Scientist: The target is a restriction endonuclease domain-containing protein from Bacillota: MAEEKATVGGKYLEYKGKPLVREGDTICYGDMTDKYVLILEIMSYKEVDGVSVPDDIFIQIINPKNSGDIKNQGSKKGLYDAMGIGLVWLERALM

The starting binder is a nanobody, numbered sequentially along its chain: QLQLVESGGGLVQPGGSLRLSCEASGFTVSSYAVYWYRQAPGKQRELVAFINSIGSIYYADSVKGRFTISRDNAKNTVYLQMNSLRPEDTAIYYCAKINREGGPGTYYWGKGTPVTVSS

Predicted structure:
């Protein structure tokens, strides 16, 4: 699904043709030239079988050129489920 | 080494304003989410607002339109401007940052700054 690409200044993953970048506890998905992008904020981690995994996730659909322009937001447990909901919201926002 | 210091709390009448400050050391406020939580007497600590590394902002419904979070990167400080204060805003206010080194679900917490909204 995700594909790593090399660019000037670093590497990023691609998912369905758009950049997927994680910086610390923040995950950004989307093309910065689009009206909106998806932000996932990892607000907590939990231990599962000795491994630290994201738990509370805050989801935002924002205008990357105006962070006060929030199209949708909400929270979800689990990064996989949060990403799934976020992708639906992003697709809807870009229609 | 990592430290968060809140200031600006106090006693204020309903309808008044206060500006809280969270001065960080040991990390750069623009590189992480910085949270404001509050804890009223006899209640659990609750999230009030945050600003994350890309500048996205969240407010709890109970404070939307009255509170404004911002940051000053040169002073490595995050602010919470609290307007139209109500008695139910009475609490100790904490700033916080996630702490992965301390284990899952832990935060670096400031000492807190008390806010009392009373006639």
């Amino acid at each position: 699904m995700a594909e790593e690409k090399a660019t000037v200044g670093g590497k990023y993953l691609e998912y369905k043709g758009k950049p997927l970048v994680r910086e610390g506890d923040t995950i950004c998905y989307g093309d910065m030239t689009d009206k909106y992008v998806l932000i996932l904020e990892i607000m907590s981690y939990k231990e599962v079988d000795g491994v630290s995994v994201p738990d509370d996730i805050f989801i935002q659909i924002i205008n990357p050129k105006n962070s006060g322009d929030i199209k949708n937001q909400g929270s979800k447990k689990g990064l996989y489920d949060a990403m799934g909901i976020g992708l639906v919201w992003l697709e809807r926002a870009l229609m | 080494q990592l430290q968060l210091v809140e200031s600006g709390g106090g006693l204020v009448q309903p309808g008044g304003s206060l500006r809280l400050s969270c001065e960080a050391s040991g990390f750069t406020v623009s590189s992480y989410a910085v949270y404001w939580y509050r804890q009223a007497p006899g209640k659990q600590r609750e999230l009030v607002a945050f600003i994350n590394s890309i500048g996205s902002i969240y407010y709890a419904d109970s404070v939307k339109g009255r509170f404004t979070i911002s940051r000053d990167n040169a002073k490595n400080t995050v602010y919470l401007q609290m307007n139209s204060l109500r008695p139910e805003d009475t609490a100790i206010y904490y700033c916080a940052k996630i702490n992965r080194e301390g284990g899952p679900g832990t935060y670096y917490w400031g000492k807190g700054t008390p806010v009392t909204v009373s006639s």

Colleague: All structures and outcomes here are computed predictions, not experimental measurements.

Scientist: What's the binding verdict on the first round, F50V/G55L in the binder's CDR2?

Colleague: Very unfavorable: much weaker predicted binding. Binder F50 originally lies against target E41, M43 and F58, while the G55 backbone hydrogen-bonds to target S67. The variant cannot be placed reliably. Valine may cover too little surface, or leucine may strain a backbone suited to glycine. The starting design stays as the template, the best so far.

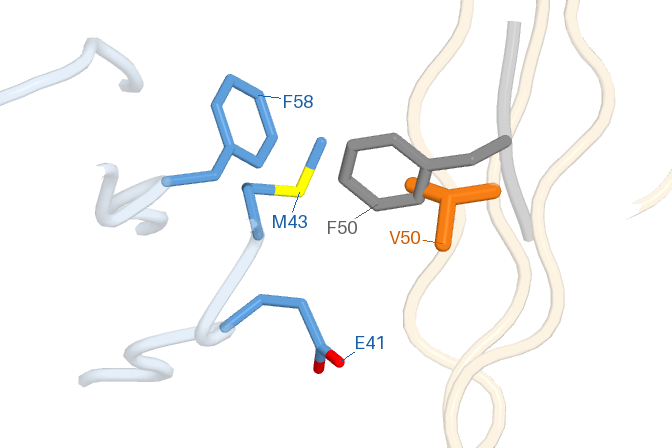
F50V in close-up, with the old side chain gray, the new one orange, and target E41, M43 and F58 blue. Throughout, dashed lines are the polar contacts of just the one model drawn; the text follows the consensus of the predictions, so the two can differ.

Scientist: How does I98G/G105L, in CDR3, look for binding?

Colleague: Poor; predicted binding deteriorates sharply. Both positions engage target Y45, I98 through packing and G105 through a hydrogen bond between backbones. No dependable pose emerges after the swaps. Removing one side chain and adding another could disturb both contacts, but their effects can't be separated.

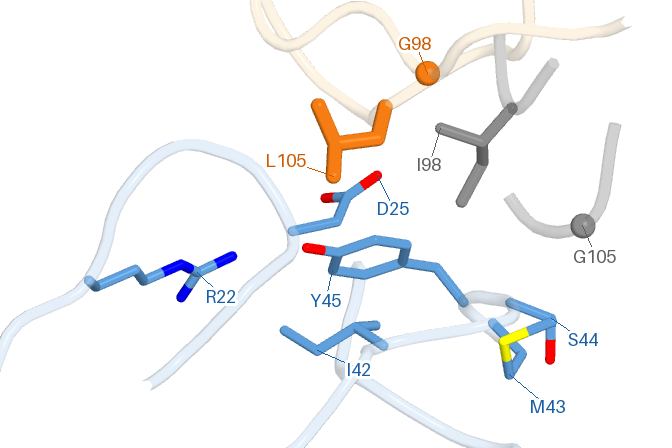
I98G/G105L beside target D25, M43, S44 and Y45.

Scientist: What is the expected binding outcome of F50H/N52K, in CDR2?

Colleague: Probably greatly diminished binding. In the template, N52 hydrogen-bonds to target E41, which F50 also touches. Lysine might seem a natural partner for glutamate, but it is much longer than asparagine, and histidine makes the ring at 50 more polar. Either could spoil the fit, though the new contacts are too uncertain to tell.

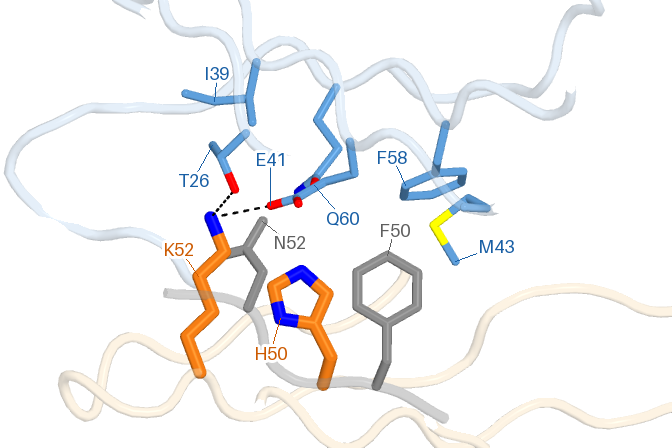
F50H/N52K with target E41, M43, F58 and Q60.

Scientist: With F50Y alone, is the nanobody expected to bind worse than the template?

Colleague: Yes, it is predicted to bind worse. Tyrosine adds only a hydroxyl to the ring that meets target E41, M43 and F58, yet the binder's placement becomes uncertain. I infer that this largely hydrophobic spot has little room for an extra polar group. F50 stays.

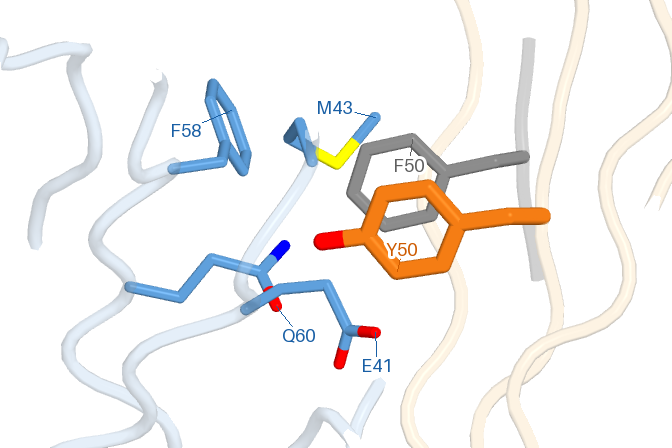
F50Y next to target E41, M43, F58 and Q60.

Scientist: Describe the change in predicted affinity resulting from Y58P/Y107V.

Colleague: Predicted affinity falls steeply. Binder Y58, in CDR2, rests against target F58, and Y107, in CDR3, hydrogen-bonds to the backbone of target M43. The variant has no trustworthy pose. Proline restricts the backbone and valine's side chain cannot hydrogen-bond, so either swap might be costly.

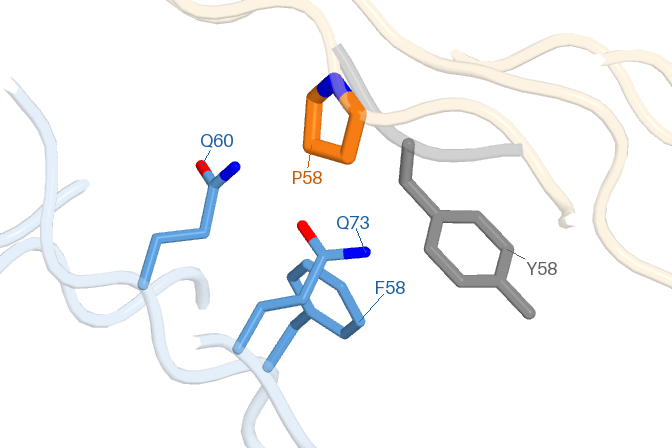
Binder Y58P with target F58, Q60 and Q73.

Scientist: What's the verdict on S53I/I98L?

Colleague: Favorable: stronger predicted binding. In CDR2, S53 hydrogen-bonds to target T26, whereas I53 packs against both T26 and E23. In CDR3, L98 keeps isoleucine's contact with target Y45 and also reaches D25 and M43. Binder R100 gains packing against target D25 too.

Even polar residues have carbon surfaces that a hydrophobic side chain can cover, so broader packing may explain the gain. Neither swap can take the credit alone, and both go into the new template.

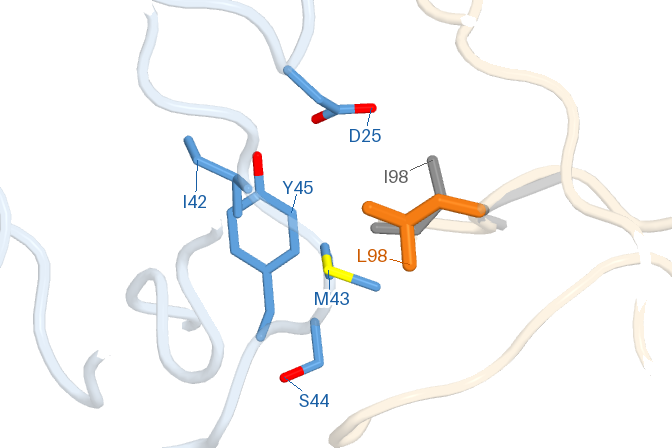
I98L among target D25, M43 and Y45.

Scientist: How does S31T/Y58G look on that template?

Colleague: Poor; modelled binding is much weaker. Position 31, in CDR1, makes no lasting target contact as serine or threonine. At 58, tyrosine's packing against target F58 gives way to a glycine that only grazes F58 and Q60. Binder L47 and N52 pick up packing on target M43 and E41, respectively, apparently without compensating. The lost ring is a plausible cause, though this round doesn't isolate it.

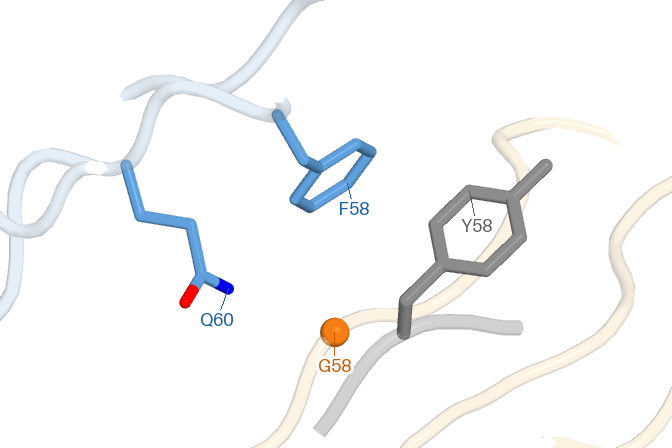
Binder Y58G beside target F58 and Q60.

Scientist: What outcome is expected from Y58I/G105W?

Colleague: Probably a large loss of binding. The template's Y58 meets target F58, and G105 pairs its backbone with that of target Y45. Such a close approach may leave no space for tryptophan, while branched isoleucine may fit poorly at 58. Without a credible bound arrangement, both ideas remain conjecture.

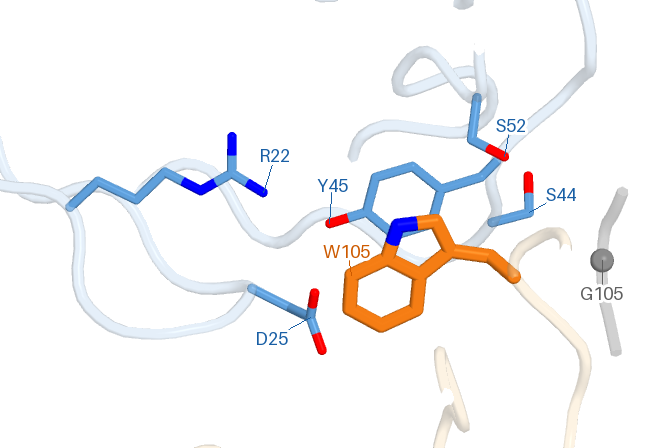
G105W laid onto the earlier design's pose, near target R22, D25, S44 and Y45.

Scientist: With Y58M alone, is the nanobody expected to bind worse than the template?

Colleague: No, it is predicted to bind better. Methionine packs against target F58, as tyrosine does, so an aromatic ring appears unnecessary here. Its flexible, hydrophobic chain may settle more comfortably against the target's ring. The contacts alone don't explain the gain, since M58 finds no new partner and binder R100 loses its packing on target D25. Y58M joins the template.

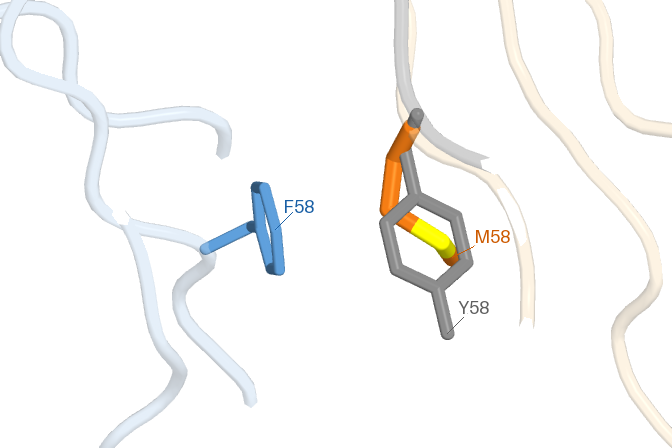
Binder Y58M with target F58.

Scientist: How does predicted affinity change with Y35N/N52Y?

Colleague: Predicted affinity drops a long way. Y35, in CDR1, leans on target M43, while N52 both hydrogen-bonds to target E41 and packs against it. How the variant would sit is unclear. Shrinking one side chain may uncover the methionine, and enlarging the other may crowd the glutamate.

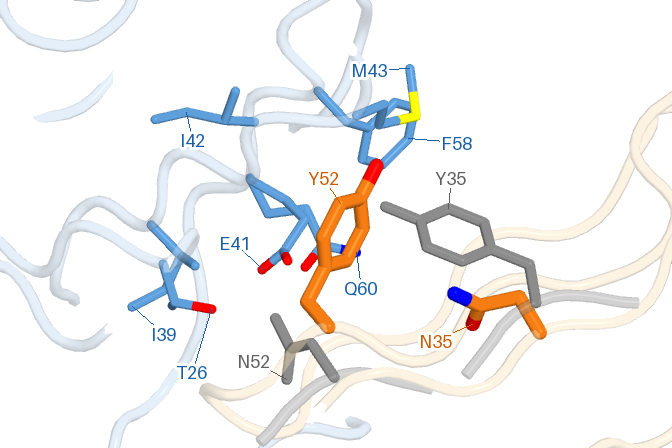
Y35N/N52Y laid onto the earlier design's pose, with target I39, E41, M43 and F58.

Scientist: What's the binding verdict on I53S/M58N?

Colleague: Strongly unfavorable: far weaker computed binding. Serine at 53 regains its hydrogen bond to target T26, makes another to the E23 backbone and still touches E23, but loses isoleucine's packing on T26. N58 still contacts target F58. Extra hydrogen bonds need not help, since polar groups give up bonds to water to make them. My inference is that one or both positions prefer a hydrophobic side chain.

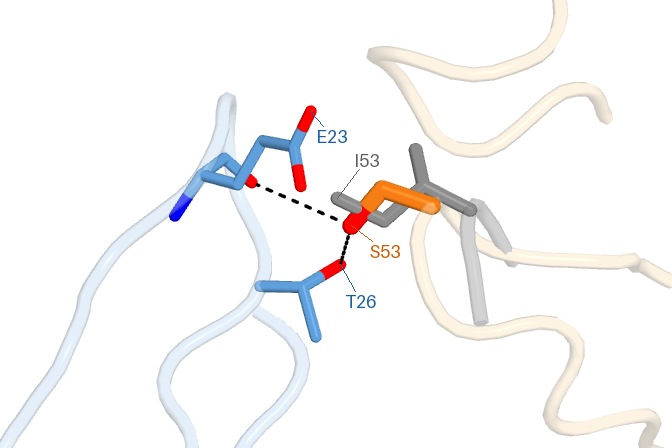
I53S alongside target E23 and T26.

Scientist: How does G102R, in CDR3, look for binding?

Colleague: Unremarkable, with predicted binding about the same. Neither glycine nor arginine holds a consistent contact with the target, which probably explains why so large a change in size and charge matters so little. The template keeps G102.

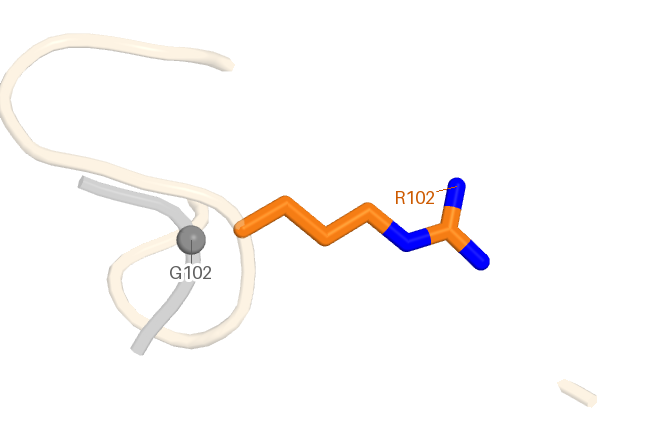
G102R, with no target residue close enough to be drawn.

Scientist: What is the expected outcome of N52R/I53F?

Colleague: Probably much diminished binding. The swaps replace N52, which bonds to target E41, and I53, which covers target E23 and T26, and no convincing complex results. Two bulky neighbors may overfill this part of CDR2. As in the round with lysine, a pair that offers E41 a positive charge fares badly.

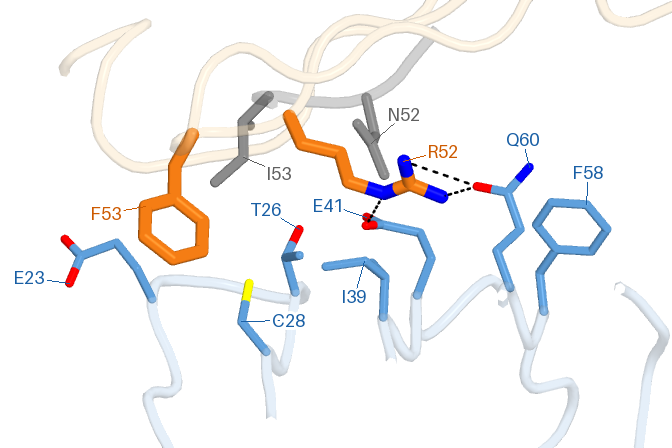
N52R/I53F with target E23, T26, I39 and E41.

Scientist: With Y35I/I54V, is the nanobody expected to bind worse than the template?

Colleague: Yes, far worse, by the prediction. Y35 sits against target M43, and I54, in CDR2, against target I39. Both replacements are hydrophobic but smaller, so they may fall short of their partners. The variant's position is too doubtful to confirm that.

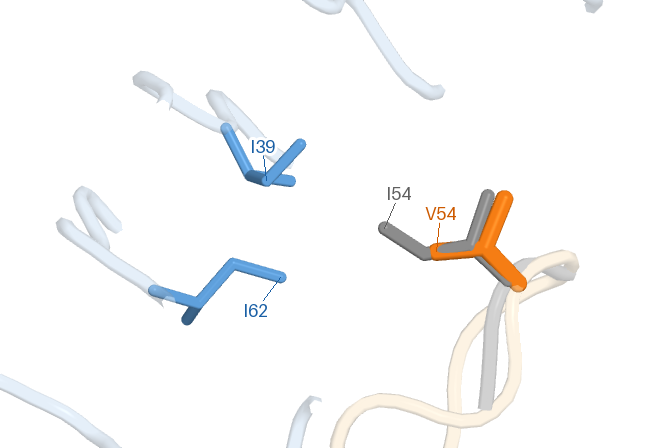
I54V laid onto the earlier design's pose, beside target I39 and I62.

Scientist: Describe what Y35M/I54L does to predicted affinity.

Colleague: Predicted affinity falls. M35 preserves the contact with target M43, but L54 packs against target T26 and C28 instead of I39. Next door, the backbone of binder G55 loses its hydrogen bond to target S67. Leucine's different branching may shift the loop, although losing the ring at 35 could also contribute.

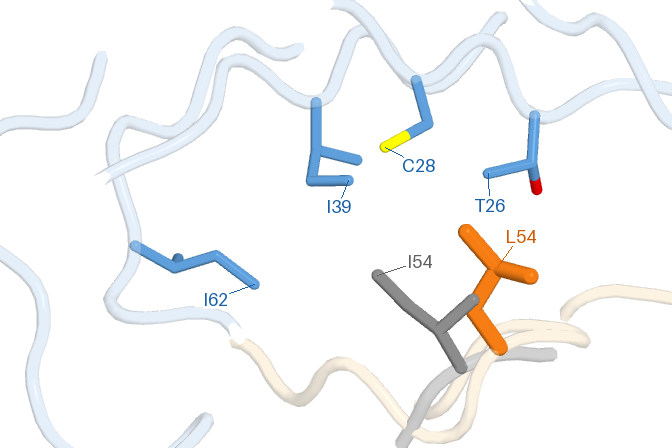
I54L among target T26, C28, I39 and I62.

Scientist: What's the verdict on A33Y/L98Q?

Colleague: Unfavorable: much weaker predicted binding. A33, in CDR1, only brushes target E41, while L98 nestles against target D25, M43 and Y45. The variant has no well-defined placement. Tyrosine may be too large for alanine's space, and glutamine may be too polar for leucine's. Neither is kept.

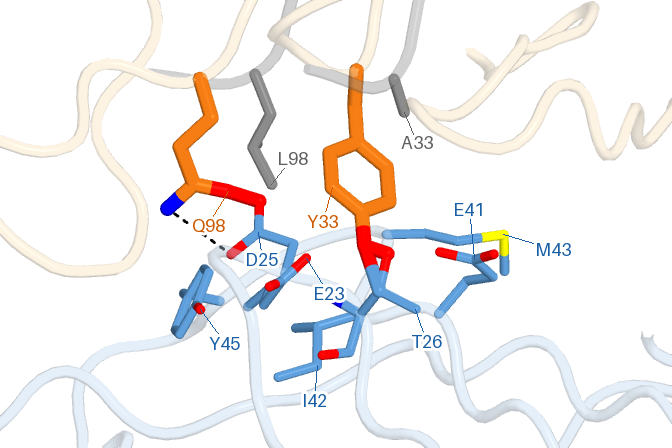
A33Y/L98Q with target D25, E41, M43 and Y45.

Scientist: Which design comes out best overall?

Colleague: The one carrying S53I/Y58M/I98L. Its predicted binding is far better than the starting design's, though confidence in the modelled interface is only moderate. Its sequence is: QLQLVESGGGLVQPGGSLRLSCEASGFTVSSYAVYWYRQAPGKQRELVAFINIIGSIMYADSVKGRFTISRDNAKNTVYLQMNSLRPEDTAIYYCAKLNREGGPGTYYWGKGTPVTVSS

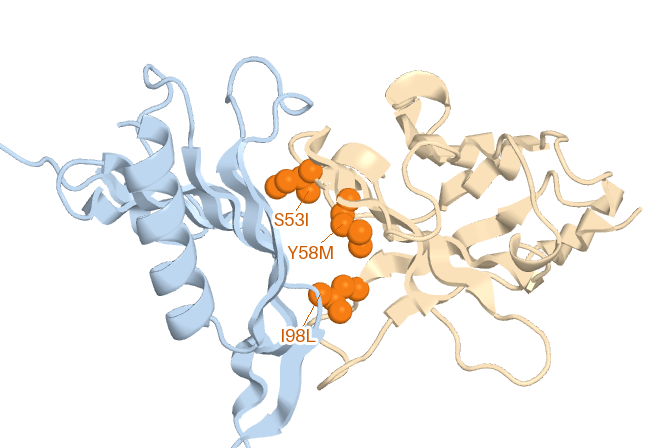
The whole final complex, with the target pale blue, the binder pale orange, and the side chains that differ from the start as orange spheres.

Scientist: So what does this target want from a binder?

Colleague: The predictions favor closely fitted hydrophobic side chains across its strands. Binder F50 covers target E41, M43 and F58, with Y35 also on M43, I54 on I39, and M58 on F58. Single swaps support phenylalanine over tyrosine at 50 and methionine over tyrosine at 58. I53, against target E23 and T26, and L98, against target D25, M43 and Y45, are favored as a pair.

The favored design also keeps its polar contacts. The small amide of binder N52 bonds to target E41, S56 and the I57 backbone to Q60, and Y107 to the M43 backbone. Binder glycines 55 and 105 make backbone hydrogen bonds to target S67 and Y45. Binder R100 forms a salt bridge with target D25, and P104 rests on target K46 and E47, though no round varies either.

With the caution that paired swaps blur the blame, the predictions argue against bulk at binder positions 52, 55 and 105, smaller side chains at 35, 50 and 54, and glycine or polar amides at 58 and 98. They favor hydrophobic packing where the shape fits and the backbone hydrogen bonds survive.